# Substitutions in a helical minibinder against FliJ

A tyrosine near the amino terminus of FliJ offers a binder both an aromatic face and a hydroxyl group, on a helix that also carries methionine, leucine and charged residues. FliJ, a component of the bacterial flagellar export apparatus, was the target of a 94-residue minibinder.

Target sequence: MKRFSFRLGSMLDYRRYLEKRAQRDLGNAQNEQARRKKVAEELGDKREDISKECSDETFRGIDVPSYHLYTSFLRILNQDLEKAHMSLKQGEEKIRAHEAVLKRKSIEKKSLEILKELQFKEYKLTRERAEQKAIDELVIMRRGYKA

Starting binder sequence: MTHREKLEAFLRFSDELLRRAQASESKEETRELLNEFQDAIGALMREILDAHAEEKESGELTPEKQAEFDELHATAMKTFDEDTAKYAEILERQ

Predicted starting complex, target first:
Amino acid sequence: MKRFSFRLGSMLDYRRYLEKRAQRDLGNAQNEQARRKKVAEELGDKREDISKECSDETFRGIDVPSYHLYTSFLRILNQDLEKAHMSLKQGEEKIRAHEAVLKRKSIEKKSLEILKELQFKEYKLTRERAEQKAIDELVIMRRGYKA
Amino acid sequence: MTHREKLEAFLRFSDELLRRAQASESKEETRELLNEFQDAIGALMREILDAHAEEKESGELTPEKQAEFDELHATAMKTFDEDTAKYAEILERQ
């Protein structure tokens, strides 16, 4: 009896490779999104700090040139925050696209893994039947020899 | 024969096997036809994948060869998935 060999082994190996590649692509997109979130968080923190400083100085009696400097800087931060939030939204779309690809590759790989398991079960049954037949023939031959 | 020609010959062979399975009343015959289908596509894909790996390792993999491989591989995988589903339907009815 030959050892088990999956007829579609090369196809399964390649589908496993495609799944792993899709996993890496998703991971890279998630890492980029984490970086985008950190940038947005840092800009938000800076805007909050400058807003608080402006409020504190206004309470103490701020002059017009100083107030104008604060509002100009806050306008720039708001523009940068808007860009950062747009980048986050685009990154979320990329992540969803990569998740869809990974799901498809995983299903394709799993279908071949299931087929391999079914072929292995059939192989084991065929081997067990052949072993039992050989045992039965040995028993019959021994009885006939002594008879 | 080129890999494209071998794929096209396989597609014709695969269609014939499926037609025989659809006409069969025997679950055992249908399983034998499915085994022949799997042997044929397995042999084809082993050859295509081995050639692709050799081209990649040797540095002879051009964008044109990569594009051809992607096309042949996608066609073979689509046929495998579609026909496997059809064999499963036939076996359930038998």
């Amino acid at each position: 009896m030959k050892r088990f060999s999956f007829r579609l082994g090369s196809m399964l190996d390649y589908r496993r490779y495609l799944e792993k590649r899709a996993q890496r692509d998703l991971g890279n997109a998630q890492n980029e999104q984490a970086r985008r979130k950190k940038v947005a968080e840092e800009l938000g923190d800076k805007r909050e700090d400058i807003s608080k400083e402006c409020s504190d100085e206004t309470f103490r009696g701020i002059d017009v040139p100083s107030y104008h400097l604060y509002t100009s800087f806050l306008r720039i931060l708001n523009q940068d925050l808007e860009k950062a939030h747009m980048s986050l939204k685009q990154g979320e779309e990329k992540i969803r696209a990569h998740e869809a690809v990974l799901k498809r590759k995983s299903i394709e790989k799993k279908s071949l893994e299931i087929l391999k398991e079914l072929q292995f079960k059939e192989y084991k049954l065929t081997r067990e039947r052949a072993e039992q037949k050989a045992i039965d023939e040995l028993v019959i031959m021994r009885r006939g020899y002594k008879a | 024969m080129t890999h494209r020609e071998k794929l096209e010959a396989f597609l014709r062979f695969s269609d014939e096997l499926l037609r025989r399975a659809q006409a069969s009343e025997s679950k055992e015959e249908t399983r034998e036809l499915l085994n022949e289908f799997q042997d044929a596509i397995g042999a084809l894909m082993r050859e295509i994948l081995d050639a692709h790996a050799e081209e990649k390792e040797s540095g002879e993999l051009t964008p044109e060869k990569q594009a051809e491989f992607d096309e042949l591989h996608a066609t073979a995988m689509k046929t495998f998935d579609e026909d496997t589903a059809k064999y499963a339907e036939i076996l359930e009815r038998q």

All structures and binding outcomes were computed, and none was tested by experiment. Each design was made from, and compared with, the best one so far, called the working design. All substitutions were in the binder.

## Design 1: D39S

D39S removed a negative charge from helix 2. The starting binder could not be placed reliably on FliJ, so Asp39, like its other residues, had no assignable contacts. The substitution loosened the predicted hold on the target. The variant's placement was also uncertain, leaving the loss unexplained.

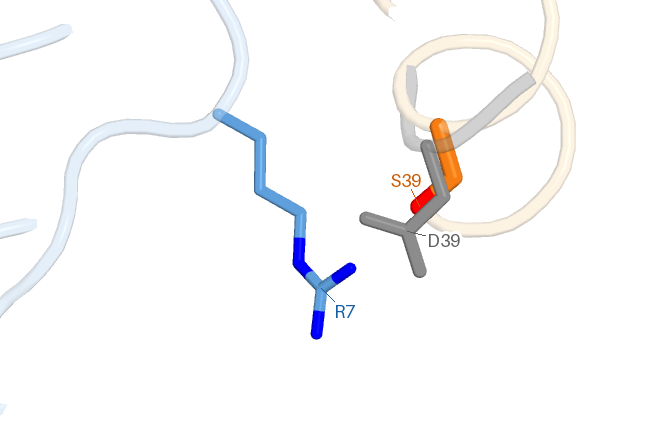
D39S near FliJ Arg7, with the old side chain in gray, the new one in orange and target residues in blue. Throughout, dashed lines are the polar contacts of just the one model drawn; the text goes by what most predictions agree on, which may be fewer bonds.

## Design 2: D81E

D81E lengthened an acidic side chain in helix 3 whose partners were unknown. With it, the binder was expected to bind less tightly. Glutamate kept the charge, so reach or flexibility may have mattered, although no dependable contacts showed how.

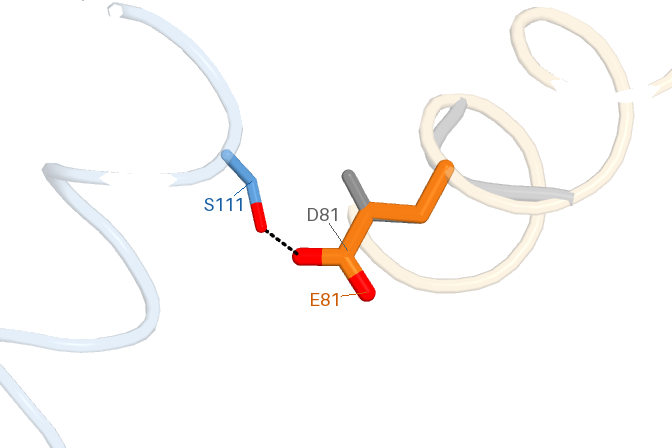
D81E near FliJ Ser111, with the old binder laid onto the new pose.

## Design 3: F69M

F69M exchanged an aromatic ring in helix 3, also without known partners, for a flexible thioether chain. Predicted engagement of the target persisted essentially unchanged. The position stayed hydrophobic and the binding mode unresolved, and Phe69 was retained.

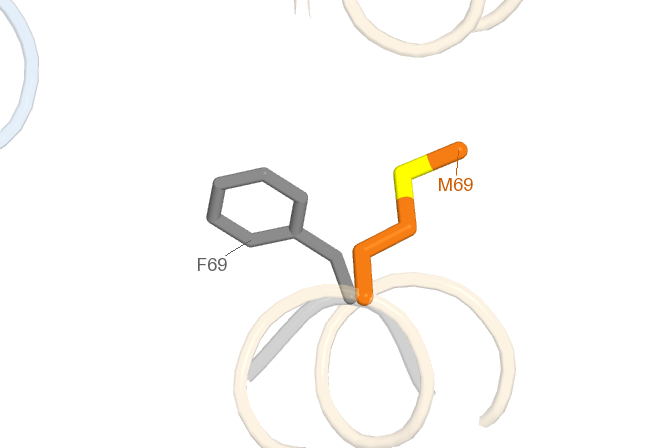
F69M, with the old binder laid onto the new pose and no target residue close enough to draw.

## Design 4: G42I

G42I put a branched hydrocarbon on helix 2 where Gly42 had no side chain to offer. Per the model, this probably lowered affinity. Added nonpolar bulk did not settle the binder onto any definite site.

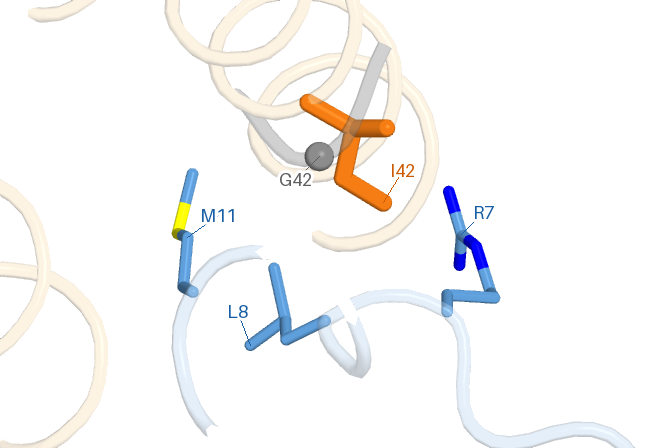
G42I beside FliJ Arg7, Leu8 and Met11.

## Design 5: L49R

L49R replaced a helix 2 leucine, whose contacts were undefined, with a long cationic residue. Our calculations indicated that it disfavored complex formation. Loss of hydrophobic surface was a possible cause, but there was no trustworthy complex in which to check.

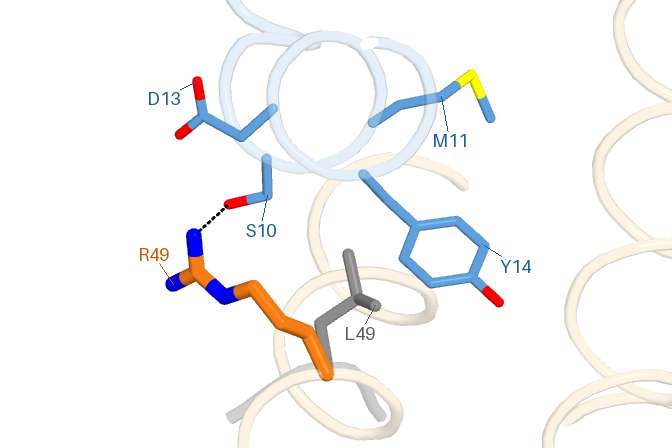
L49R beside FliJ Ser10, Met11, Asp13 and Tyr14.

## Design 6: N35H and I41T

Two helix 2 residues without established partners changed together: N35H introduced an imidazole, and I41T a smaller, more polar side chain. The pair left the modelled hold looser. The docking remained ambiguous, and neither substitution could be blamed individually.

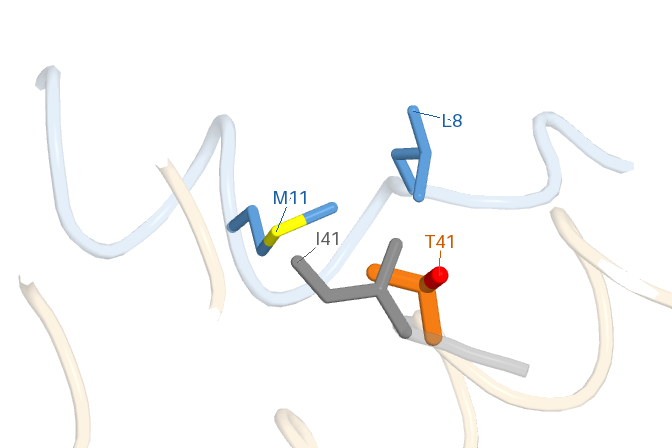
I41T beside FliJ Leu8 and Met11.

## Design 7: Q38R and R46L

Q38R added a positive charge to helix 2 while R46L removed one two turns along, both at positions with no defined contacts. With these substitutions, the binder was expected to bind less tightly. Net charge was conserved, but no interface emerged to explain the result.

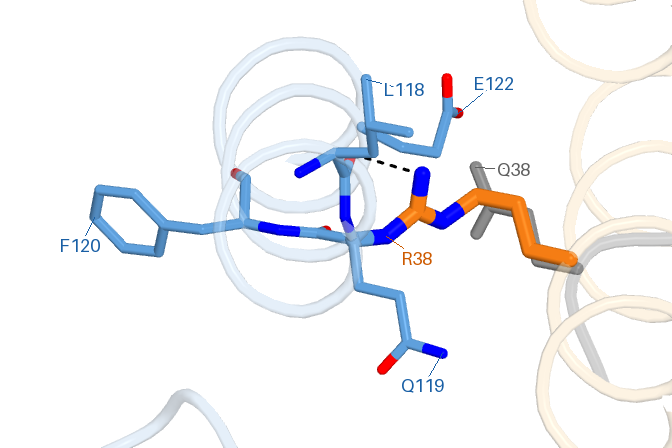
Q38R near FliJ Leu118, Gln119, Phe120 and Glu122, with the old binder laid onto the new pose.

## Design 8: I41K and F80R

I41K in helix 2 and F80R in helix 3 turned two hydrophobic residues, neither with known target contacts, into cations. Computed engagement waned, and the binder's position stayed in doubt. Either change might have removed useful packing surface or been repelled by the many basic residues of FliJ.

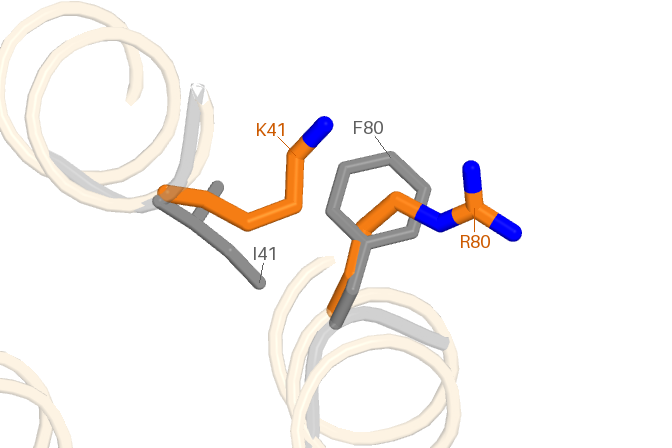
F80R and I41K, with the old binder laid onto the new pose and no target residue close enough to draw.

## Design 9: Q38L

Q38L replaced the amide of Gln38, whose partners were still undetermined, with a branched nonpolar group. Per the model, affinity probably fell. No credible binding mode appeared, and hydrophobicity alone seemed insufficient at this position.

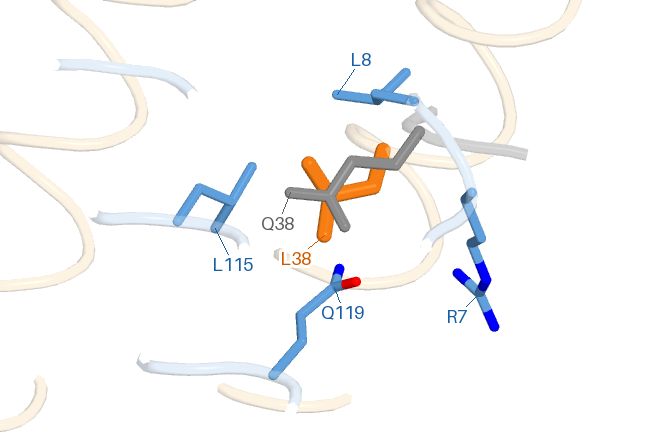
Q38L beside FliJ Arg7, Leu8, Leu115 and Gln119.

## Design 10: M77R

M77R placed a guanidinium group on helix 3, where Met77 had no assigned contacts. The calculations indicated that this disfavored complex formation. The variant could not be positioned with confidence, so the cause remained open.

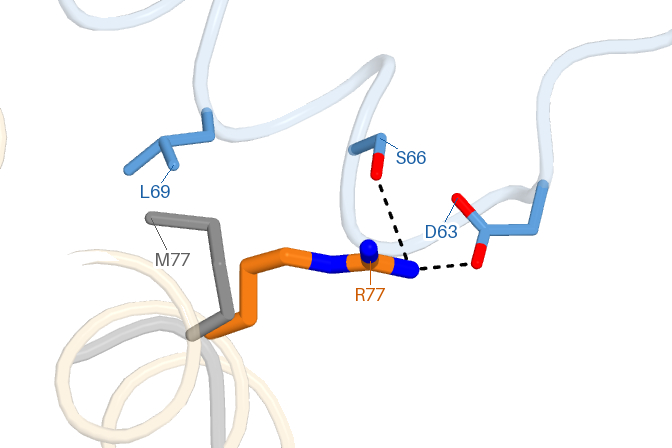
M77R near FliJ Asp63, Ser66 and Leu69, with the old binder laid onto the new pose.

## Design 11: Q38M

Q38M gave position 38, still without defined contacts, an unbranched nonpolar chain close to glutamine in length. It left the predicted hold looser. As with leucine, no reliable structure accounted for the loss.

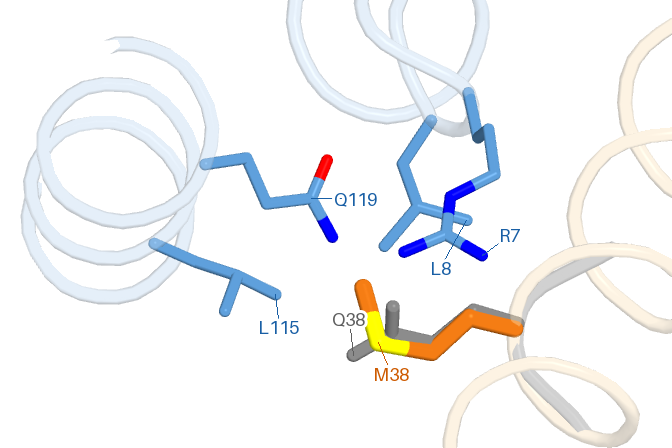
Q38M beside FliJ Arg7, Leu8, Leu115 and Gln119.

## Design 12: F69L

F69L substituted a smaller aliphatic group for Phe69, whose partners remained unknown. The binder was expected to bind about as tightly as before, again in no definite orientation. The ring appeared dispensable in this background, but the starting sequence remained the working design.

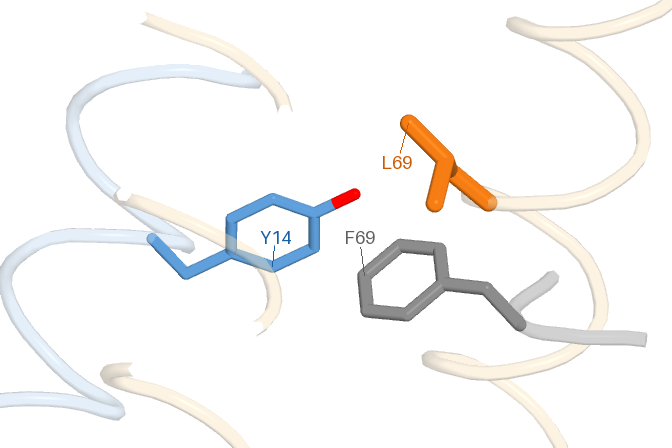
F69L beside FliJ Tyr14.

## Design 13: M77N

M77N replaced Met77, which had no identifiable partner, with a short, neutral amide. Predicted engagement of the target intensified, and the variant became the working design.

The binder now adopted a well-defined pose, in which Asn77 formed a hydrogen bond to FliJ Arg15. An amide oxygen can accept a bond from arginine, whereas methionine does so poorly and another arginine would be repelled. This plausibly explained why the two substitutions at position 77 diverged.

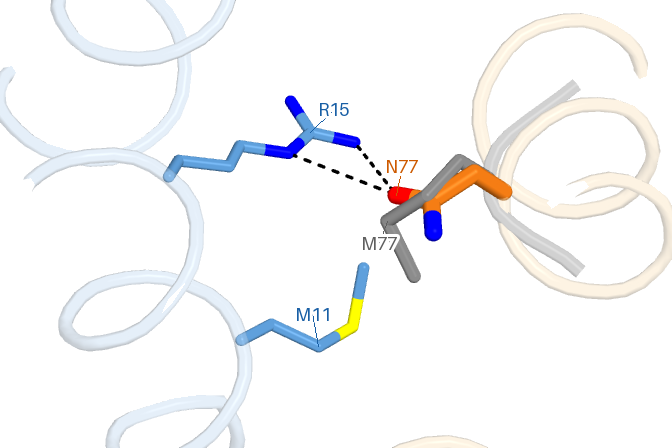
M77N beside FliJ Met11 and Arg15.

## Design 14: G42N

G42N added an amide to helix 2, where Gly42 only grazed FliJ Arg7 and Leu8. Per the model, it probably boosted affinity, and it was carried forward with M77N.

Asn42 hydrogen-bonded to the backbone of FliJ Arg7, Gly9, Ser10 and Met11 and rested against Leu8 and Ser10. Here a target loop enters a helix, and the first turn of a helix has backbone groups that lack partners. Asparagine, both donor and acceptor, probably satisfied them as isoleucine could not, although G42I had been tried in a different background.

The pose also shifted. Binder Ile41 gained packing with FliJ Met11, and binder Met45 with FliJ Ser10 and Tyr14. Binder Gln38 lost a hydrogen bond to FliJ Gln119, while binder Leu49 and Phe69 drew away from FliJ Ser10 and Tyr14, respectively.

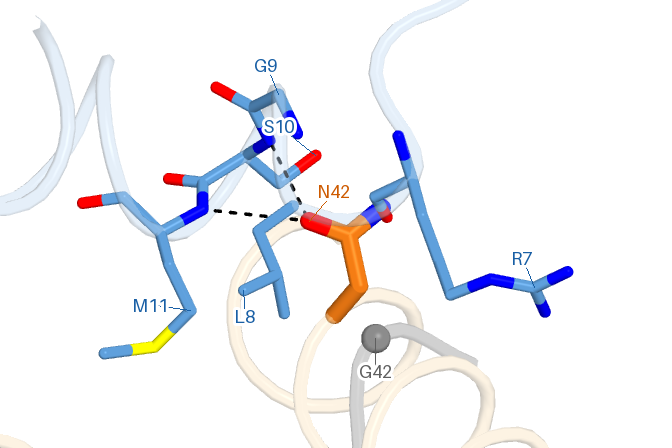
G42N beside FliJ Arg7, Leu8, Gly9, Ser10 and Met11.

## Design 15: N42Y

N42Y put a phenol ring in place of the amide that bonded to the FliJ backbone between Arg7 and Met11. Our calculations indicated that it strongly disfavored complex formation. The binder no longer had a dependable pose. Tyrosine was probably too large for this close approach, with its hydroxyl too far out to replace the amide.

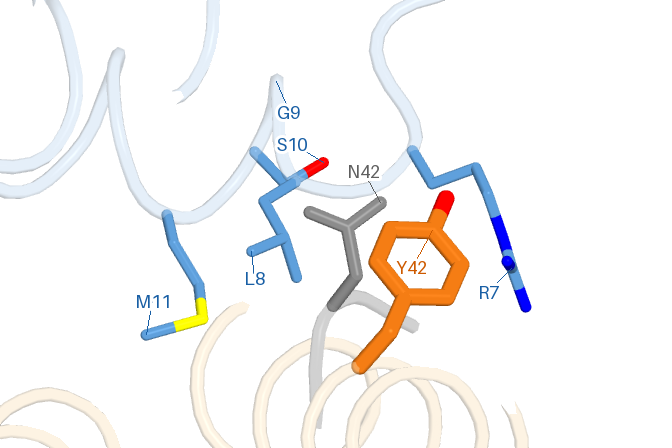
N42Y beside FliJ Arg7 through Met11.

## Design 16: N42S

N42S offered a small hydroxyl to the same stretch of target backbone bound by Asn42. It left the modelled hold far looser, and the defined pose was again lost. Being small and polar was apparently not enough: serine probably lacked the reach to bridge several backbone groups.

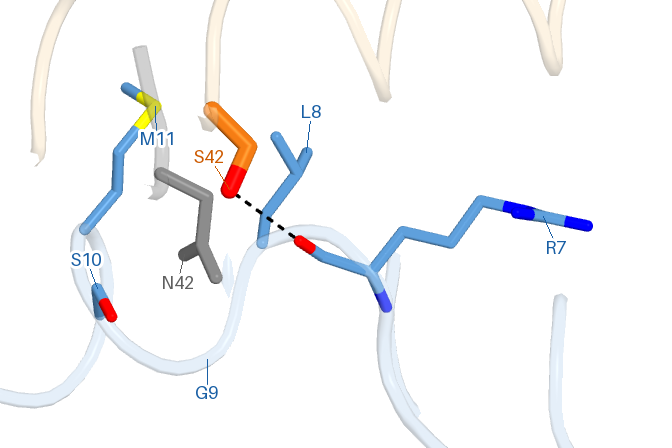
N42S beside FliJ Arg7 through Met11.

## Design 17: I41L and D70Q

I41L moved the branch point of a helix 2 residue that lay against FliJ Met11, and D70Q neutralized a helix 3 residue that formed a salt bridge with FliJ Arg21. With both, the binder was expected to bind much less tightly. No reliable complex remained. Altered packing, the missing charge or both could have been responsible, and Ile41 and Asp70 were retained.

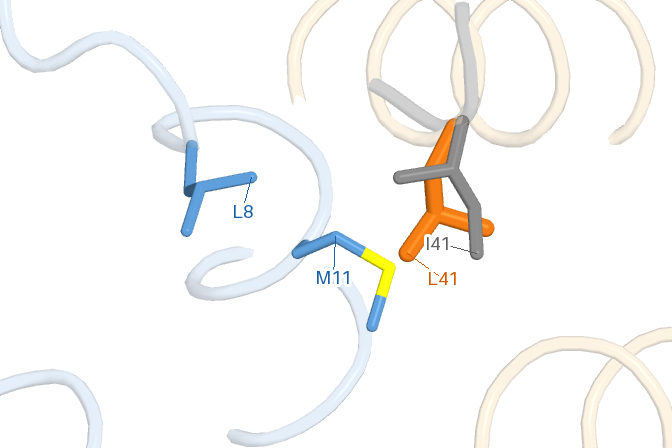
I41L beside FliJ Leu8 and Met11, with the variant laid onto the earlier design's pose.

## Design 18: Q38W and H73A

Q38W installed an indole where Gln38 lay against FliJ Arg7 and Leu8, and H73A trimmed a helix 3 residue that touched FliJ Tyr14. Computed engagement intensified, and both substitutions were kept.

Trp38 preserved the glutamine's packing contacts and also reached FliJ Leu115, while Ala73 still touched FliJ Tyr14. The backbone of binder Asn42 gained a hydrogen bond to FliJ Ser10, binder Leu49 regained contact with that serine, and binder Gln66 hydrogen-bonded to FliJ Tyr17. The broad indole may have covered surface that leucine and methionine could not, though those were tried on the starting binder. Alanine may have let the helices settle closer. Neither substitution was tested alone, so the gain belonged to the pair.

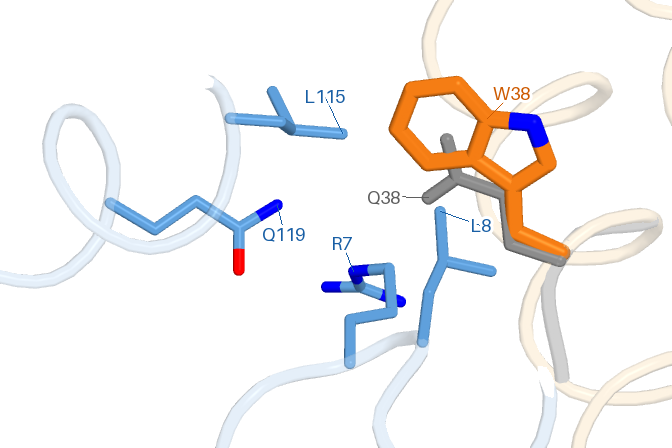
Q38W beside FliJ Arg7, Leu8, Leu115 and Gln119.

## The final design

Design 18 was the best overall, combining Q38W, G42N, H73A and M77N. It had a confidently modelled interface and was predicted to bind far better than the starting binder.

Final binder sequence: MTHREKLEAFLRFSDELLRRAQASESKEETRELLNEFWDAINALMREILDAHAEEKESGELTPEKQAEFDELAATANKTFDEDTAKYAEILERQ

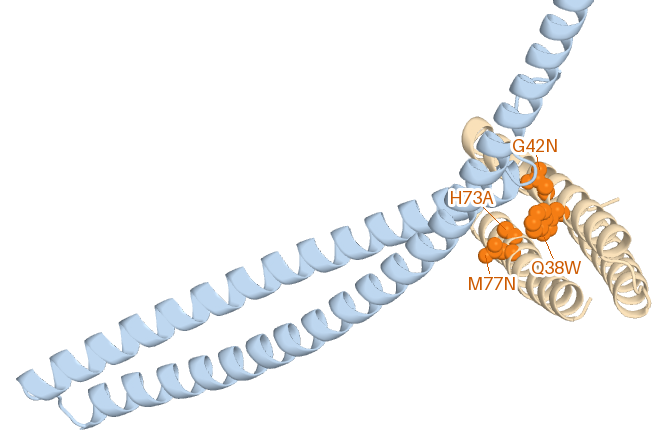
The final complex, with FliJ in pale blue, the binder in pale orange and side chains that differ from the start as orange spheres.

## What the predictions favored

The predictions favored helices 2 and 3 lying along FliJ from Arg7 to Arg21, with two asparagines as the best-supported anchors. Asn42 bound the target backbone at the start of its helix, and Asn77 bound FliJ Arg15.

Around them, the preferred surface was largely nonpolar. Binder Ile41, Met45 and Phe80 covered FliJ Met11, while binder Met45, Leu49, Phe69 and Ala73 surrounded FliJ Tyr14. Binder Trp38, favored together with the small Ala73, extended the patch to FliJ Leu115. Charges were complementary: binder Asp39, Asp81 and Asp70 paired with FliJ Arg7, Arg15 and Arg21, respectively, and binder Arg46 with FliJ Asp13.

The predictions argued most strongly against tyrosine or serine at position 42 and against combining I41L with D70Q. On weaker evidence, gathered before any pose was defined, they also disfavored replacing Asp39 or Asp81 and putting cations at position 49, at 77, or at 41 and 80 together.